# Antibody Fv variants against a phosphopantetheine attachment site

The target is a phosphopantetheine attachment site from Eubacteriales.

Target sequence: MEIKQVILKILSSNTEIGEKIHNIKEDESLLDYGMDSLQMMRTVVEIEKALDFKFCDEDLLTANFTSIGSILASVKSVLSDTENN

Starting heavy (HC) and light (LC) chains, each numbered sequentially: VH: QVQLQQPGAELVKPGASVKMSCKASGYTFTLNYMTWVKQRPGQGLEWIGDIYADDGKTNYNEKFKSKATLTVDTSSSTAYMQLRSLTSEDSAVYYCARTIYYGPEYGYAMIYWGQGTSVTVSS VL: DIVLTQSPVSLAVSLGQRATISCRASESLLSGDFNLLYWYQQKPGQAPKLLIYRASRLRSGIPARFSGSGSRTDFTLTIHPVEADDVATYYCQQSYKFPFTFGGGTKLEIK

Structure prediction before any mutation:
Amino acid sequence: MEIKQVILKILSSNTEIGEKIHNIKEDESLLDYGMDSLQMMRTVVEIEKALDFKFCDEDLLTANFTSIGSILASVKSVLSDTENN
Amino acid sequence: QVQLQQPGAELVKPGASVKMSCKASGYTFTLNYMTWVKQRPGQGLEWIGDIYADDGKTNYNEKFKSKATLTVDTSSSTAYMQLRSLTSEDSAVYYCARTIYYGPEYGYAMIYWGQGTSVTVSS
Amino acid sequence: DIVLTQSPVSLAVSLGQRATISCRASESLLSGDFNLLYWYQQKPGQAPKLLIYRASRLRSGIPARFSGSGSRTDFTLTIHPVEADDVATYYCQQSYKFPFTFGGGTKLEIK
Repeated sequence: MEIKQVILKILSSNTEIGEKIHNIKEDESLLDYGMDSLQMMRTVVEIEKALDFKFCDEDLLTANFTSIGSILASVKSVLSDTENN
Repeated sequence: QVQLQQPGAELVKPGASVKMSCKASGYTFTLNYMTWVKQRPGQGLEWIGDIYADDGKTNYNEKFKSKATLTVDTSSSTAYMQLRSLTSEDSAVYYCARTIYYGPEYGYAMIYWGQGTSVTVSS
Repeated sequence: DIVLTQSPVSLAVSLGQRATISCRASESLLSGDFNLLYWYQQKPGQAPKLLIYRASRLRSGIPARFSGSGSRTDFTLTIHPVEADDVATYYCQQSYKFPFTFGGGTKLEIK
């Protein structure tokens, strides 16, 4: 299962968006589909668990987690980092 | 608090089959692979295969394809390995390991291992 | 199959000194920008524990005295300073192509 599919499953399970996530474009705001700040933080925690890493403080900007595309880019940035956070 | 519960030991007769379990808790079972690894006494580790917990799709080491069958029960968050036609060469510790596949660029890591099931094939 | 050859088979190191463990692959493990080589620690009577992803990325929660380096076919696990808790066998593992394979292991002891 690729990283994007893990993210989609986590969003489906941890937000009010549910299965509608499969019909949302990567650049669309998840806030427009009902994700609130609590659901966003739950999503962050579940991603960290599922992929075995921690976001650093500078990665935890709201803008980094408001779309499928921005979440995916944030995850790939952490995985590409050669230094531990 | 990830846990992978494996039975500690299985004593089996040559020619028989054994089915061992790996019960997962503390994480979302269907997001990850479960990997099975063999370790004979005083020897290294051999990758047997893996199973994706969501859809049950498997990858096997060819060496083990006729020996091992991997399955999952998602309702109980349990992975199983059945070994058939047992011989003394199958006496080993068998680990299950929670495994993340990050894709072809970032790889595949066995991030948490059960404590293993010691299989003894009595001759 | 990709063969991973570890050396030495065993070593004894004094507390506070440096331990160096080598893993050589029979073919390059580089996939894009990353070497798909992993390091595990197995203490006596215990299951293996992942230390390092992709040759050099230390797993969260693993002490910084563990480090990995190398590229393509030649990889090194370094432990500095060695502590009593580090008595274990260390394995490299590749996830570059099926079947995934492990090195033969390197046993670290305190002398």

All structures and binding outcomes here are computed, not measured.

## CDR-H3 and its neighbours

Combining HC Y102→H with LC F34→I, Y53→M and L58→V underperforms the starting design by a wide margin in silico. Originally, HC Y102 in CDR-H3 packs against target L51 and L79 and hydrogen-bonds to the L51 backbone. LC F34 rests on target S80, and framework residue LC Y53 hydrogen-bonds to target D52. The variant cannot be placed reliably, so the cause is unresolved.

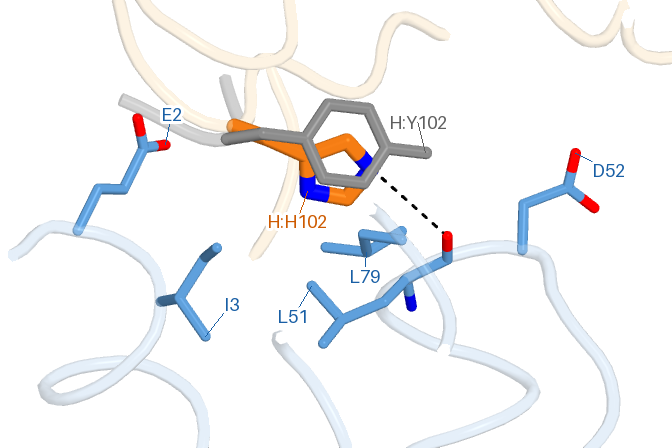
HC Y102→H near target I3, L51 and L79, with the old side chain gray, the new one orange and target residues blue. Dashes in these pictures mark polar contacts in a single prediction; some don't hold up in repeat predictions, and the text doesn't count them.

A variant with HC I100→V, Y102→F and I111→G and LC F100→L underperforms the start. HC F102 still packs on target L51 and L79 but has no hydroxyl for the backbone bond. The smaller residues at HC 100 and 111 give up packing on target D52, while LC 100 makes no steady contact either way. Any of these losses could contribute.

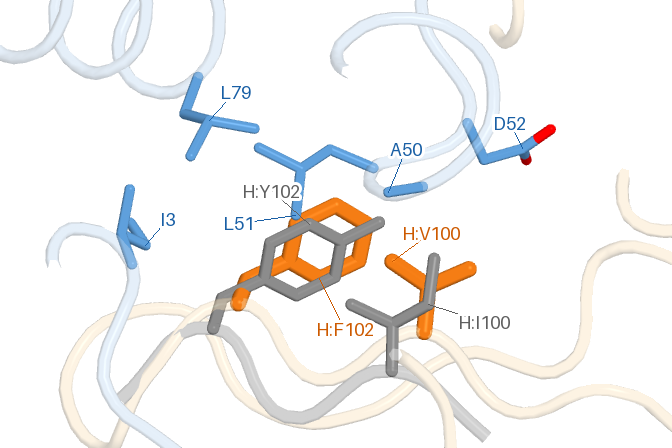
HC Y102→F and I100→V beside target L51, D52 and L79.

## The target's N-terminus

HC Y52→D with Y101→N far outperforms the start in silico and becomes the best design so far. In CDR-H2, HC Y52 packs on target M1 and hydrogen-bonds to K9; the aspartate instead bonds to the M1 backbone. HC T30 picks up a bond to target K9, and HC D54 gains packing on M1. A small acidic residue plausibly suits the amino terminus and nearby lysine. HC N101 only grazes the target, though its share cannot be separated.

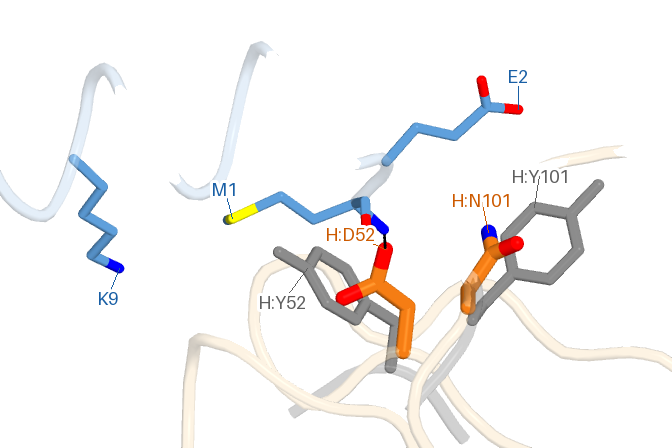
HC Y52→D and Y101→N with target M1, E2 and K9.

## Around target L51, D52 and L79

With HC Y106→K and LC R59→G, the design underperforms the best design so far heavily. The CDR-H3 lysine still packs on target L79, but lacks the tyrosine's hydrogen bond to S80 and packing on K76, whose charge may repel it. The CDR-L2 glycine removes a salt bridge to target D52.

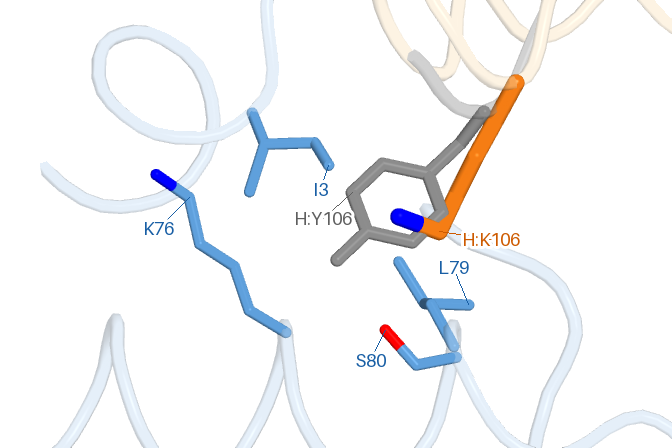
HC Y106→K among target K76, L79 and S80.

HC Y102→E paired with LC Y53→F also underperforms by a large margin. Glutamate keeps contact with target I3 and L79 but loses both the packing and the backbone bond at L51, and a charge probably fits this hydrophobic patch poorly. LC F53, lacking a hydroxyl, loses both hydrogen bonds to target D52.

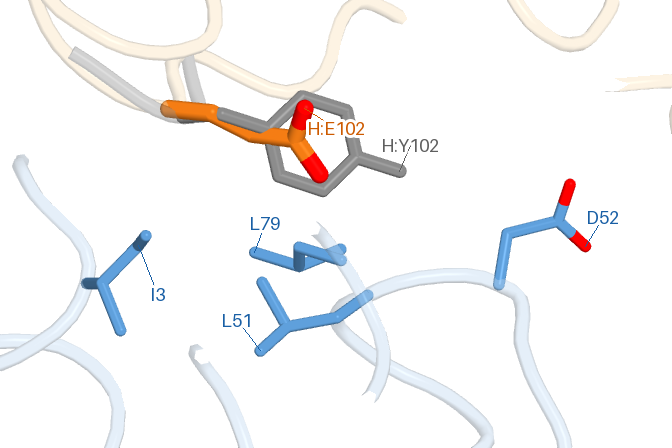
HC Y102→E facing target I3, L51 and L79.

Replacing HC R98→N and LC S60→T gives a variant that underperforms in silico. HC R98 reaches from CDR-H3 to the backbone of target K49, at the end of a helix where exposed carbonyls typically welcome a positive donor. The shorter asparagine makes no lasting contact, and HC N32 loses its bond to the target A50 backbone. LC 60 remains peripheral, so the arginine is the likelier cause.

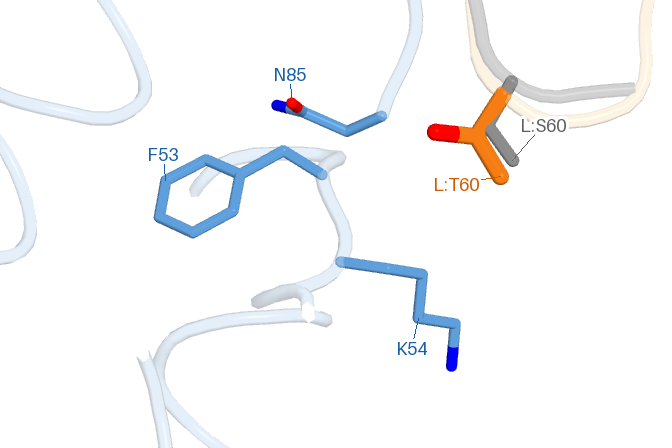
LC S60→T near target F53, K54 and N85.

The pair HC Y102→F and I111→G greatly underperforms. Phenylalanine retains packing on target L51 and L79 but loses I3 and the L51 backbone bond, and glycine leaves target D52 untouched. An aromatic ring alone may not be enough at HC 102.

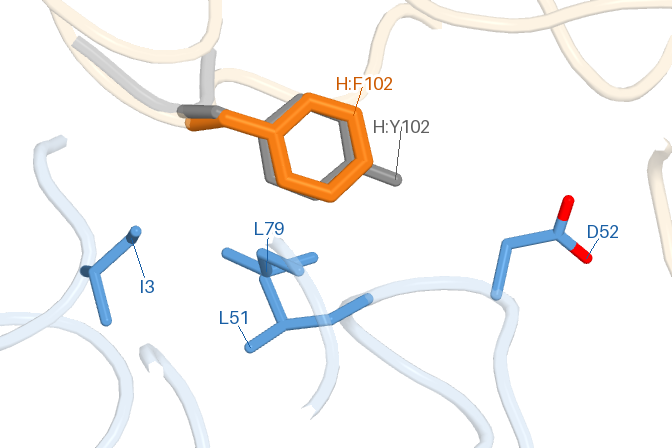
HC Y102→F with target I3, L51, D52 and L79.

Together, HC T28→R, I100→A and Y102→L and LC L58→W underperform by a wide margin. HC A100 no longer packs on target L51 or D52, and HC L102 loses target I3 and the L51 backbone bond. Bonds to target M1 and K9 also disappear. HC R28 adds a bond to target S13 and LC W58 packs on N84 and N85, but these outer contacts apparently cannot offset the central losses.

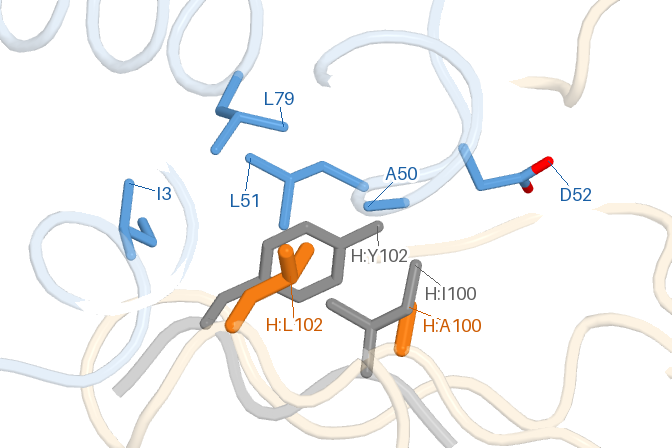
HC Y102→L and I100→A near target I3, A50, L51 and L79.

HC A109→R with LC Y53→H outperforms the best design so far in silico and takes its place. The CDR-H3 arginine brings a positive charge near target D52, although it only brushes that residue. LC H53 gives up the tyrosine's bonds to target D52, LC R57 loses target V78, and HC L31 gains packing on target A50. Charge complementarity may help, but the contacts do not clearly explain the gain.

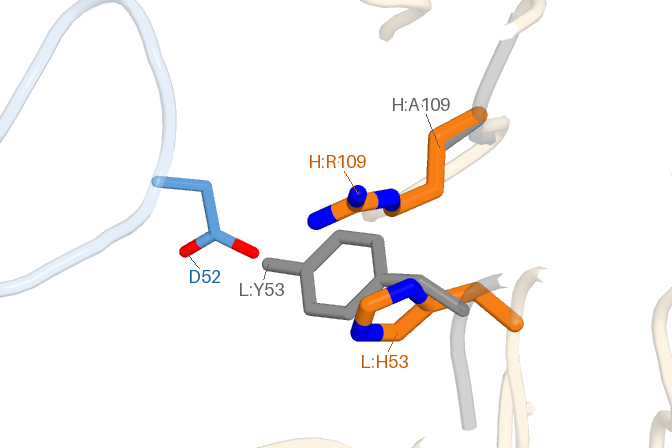
LC Y53→H and HC A109→R around target D52.

## The rim of the interface

A variant carrying HC D54→W, R98→D and Y106→Q and LC R57→H severely underperforms. The original residues supply, respectively, a salt bridge to target K9 and hydrogen bonds to the K49 backbone, S80 and the D81 backbone. No dependable pose emerges, so the effect cannot be assigned to any one replacement.

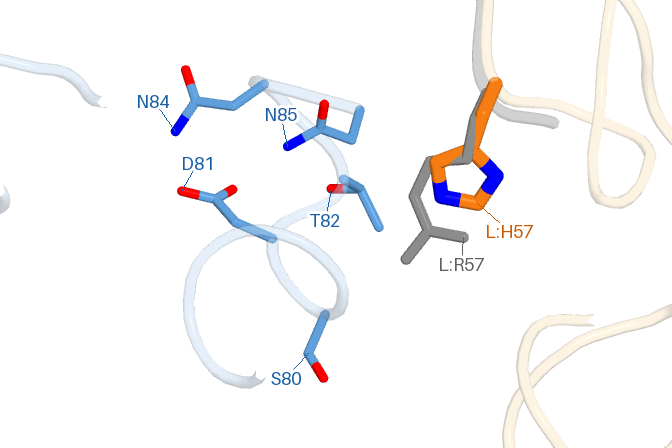
LC R57→H beside target S80, D81 and T82.

HC T28→N, N32→Y, N101→R and Y102→L jointly underperform by a large margin. In CDR-H1, HC Y32 trades a hydrogen bond to the target A50 backbone for packing. HC L102 keeps only target I3, while HC N28 and R101 contribute little contact. Backbone bonds to target M1, K49 and L51 vanish too, suggesting that the variant seats poorly.

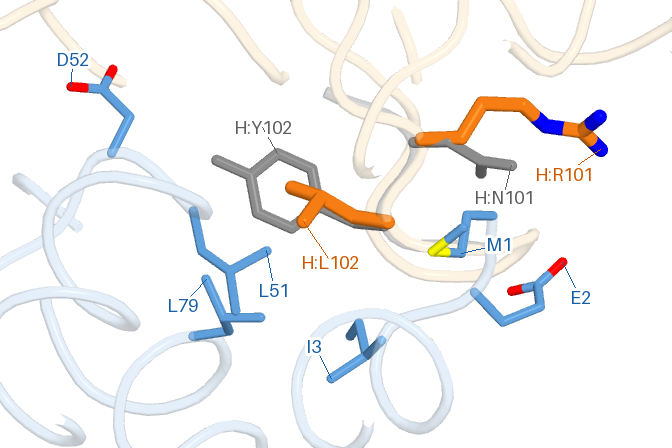
HC Y102→L and N101→R with target M1, E2, I3 and L51.

HC T28→N with LC G32→E performs about level with the best design so far and is not carried forward. HC T28 only skims target E46, and neither new residue makes steady contact. LC R57 loses its bond to the target D81 backbone without evident cost.

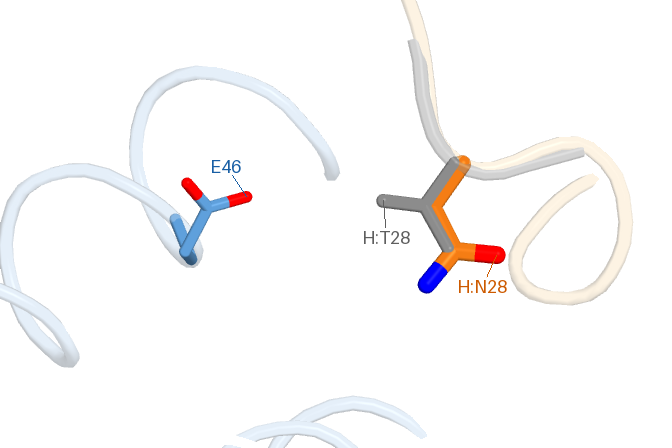
HC T28→N near target E46.

## Target D52 and the C-terminal tail

The combination of HC I100→V and I111→G with LC R54→M and F100→L outperforms in silico, becoming the best design so far. HC V100 keeps target L51, and both smaller HC residues withdraw from target D52. HC R109 now packs on that aspartate and takes over the salt bridge from LC R59, while HC R98 adds a bond to the target A50 backbone. LC M54 loses the bond to the target L79 backbone, and LC L100 stays out of contact.

Three of these replacements appeared earlier in an underperforming variant that had HC F102 and lacked HC R109. Here they may make room for the arginine, although none is tested alone.

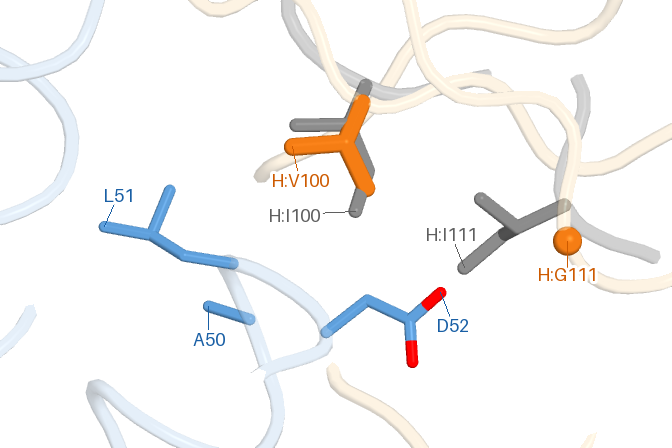
HC I100→V and I111→G beside target A50, L51 and D52.

Reverting HC D52→Y and N101→Y and LC H53→Y, together with LC R57→K, underperforms heavily. HC Y52 packs on target M1 but loses the backbone bond. LC Y53 lacks the bond that histidine now makes to the target N85 backbone, and LC K57 holds the target D81 backbone but not that of L79. The result is consistent with the earlier gains, without isolating any.

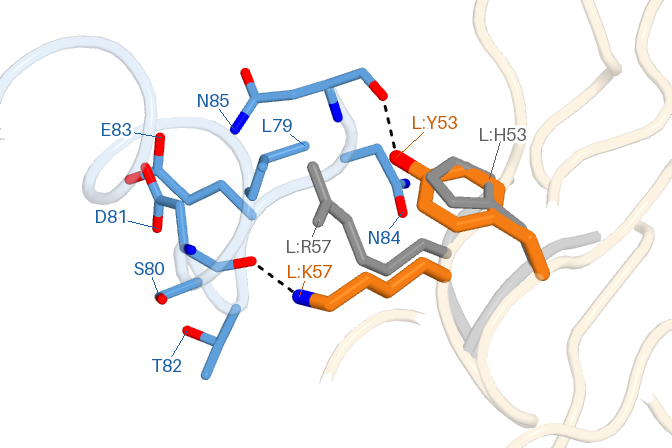
LC R57→K and H53→Y along target L79, D81, N84 and N85.

With HC Y102→F and LC L58→G, the variant underperforms in silico. Phenylalanine preserves packing on target I3, L51 and L79 and loses only the backbone bond, again pointing to the hydroxyl. However, LC G58 also exchanges packing on target N84 for a backbone bond, and the salt bridge to target D52 shifts from HC R109 to LC R59.

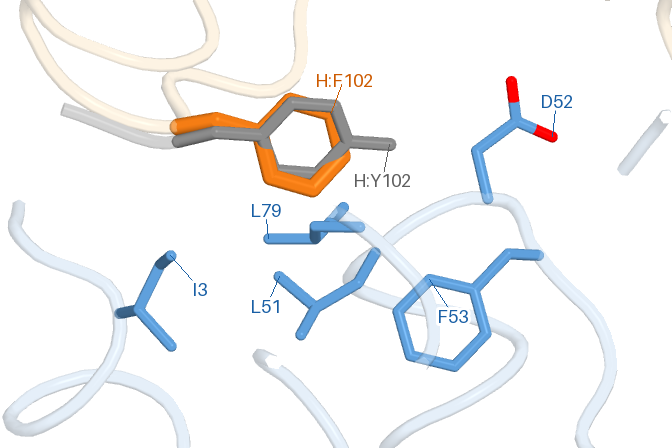
HC Y102→F against target I3, L51 and L79.

HC D54→K with R109→G underperforms by a wide margin. The first puts a positive charge where aspartate pairs with target K9, and the second removes the side chain that pairs with target D52. Losing both salt bridges is a plausible cause, but the variant has no reliable pose to confirm it.

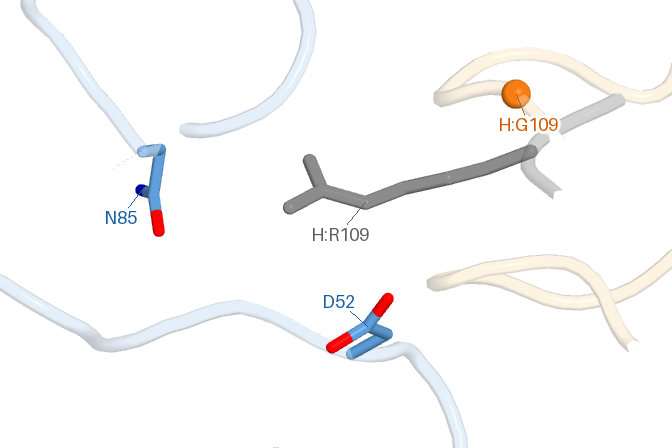
HC R109→G, laid onto the earlier design's pose, with target D52 and N85.

## The overall best design

The best design carries HC Y52→D, I100→V, Y101→N, A109→R and I111→G, and LC Y53→H, R54→M and F100→L. It far outperforms the start in silico, and its interface is predicted with confidence.

Its sequence: VH: QVQLQQPGAELVKPGASVKMSCKASGYTFTLNYMTWVKQRPGQGLEWIGDIDADDGKTNYNEKFKSKATLTVDTSSSTAYMQLRSLTSEDSAVYYCARTVNYGPEYGYRMGYWGQGTSVTVSS VL: DIVLTQSPVSLAVSLGQRATISCRASESLLSGDFNLLYWYQQKPGQAPKLLIHMASRLRSGIPARFSGSGSRTDFTLTIHPVEADDVATYYCQQSYKFPLTFGGGTKLEIK

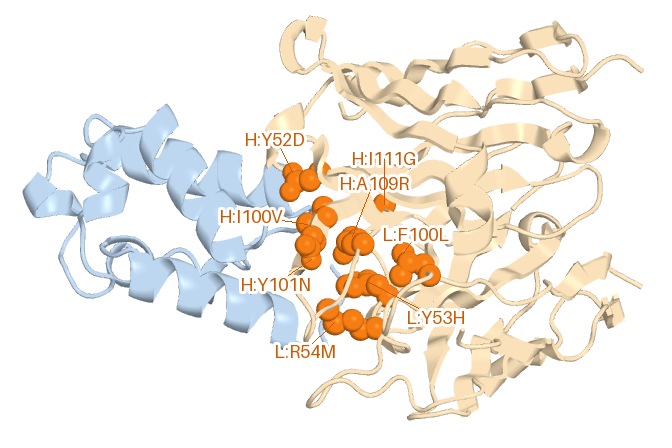
The final complex, with the target pale blue, the binder pale orange and side chains that differ from the start as orange spheres.

## What the predictions favor

At the center, the predictions favor tyrosine at HC 102, with its ring on target I3, L51 and L79 and a hydrogen bond to the L51 backbone. Every variant replacing it underperforms, though always alongside other replacements. Around it, they favor HC V100 on target L51, HC L31 on the hydrophobic face including target V6 and I10, and HC Y106 on target L79 and S80.

The favored charges complement the target: aspartates at HC 52 and 54 toward target M1 and K9, and arginine at HC 109, with small neighbours, toward target D52. Hydrogen bonds to exposed target backbone complete the interface, from HC R98 and N32 at K49 and A50, and from LC H53, R57, L58 and S60 along L79 to N85.

The predictions argue against losing the HC 102 hydroxyl, putting charge into the hydrophobic patch, placing lysine opposite a target lysine, and trading central contacts for outer ones.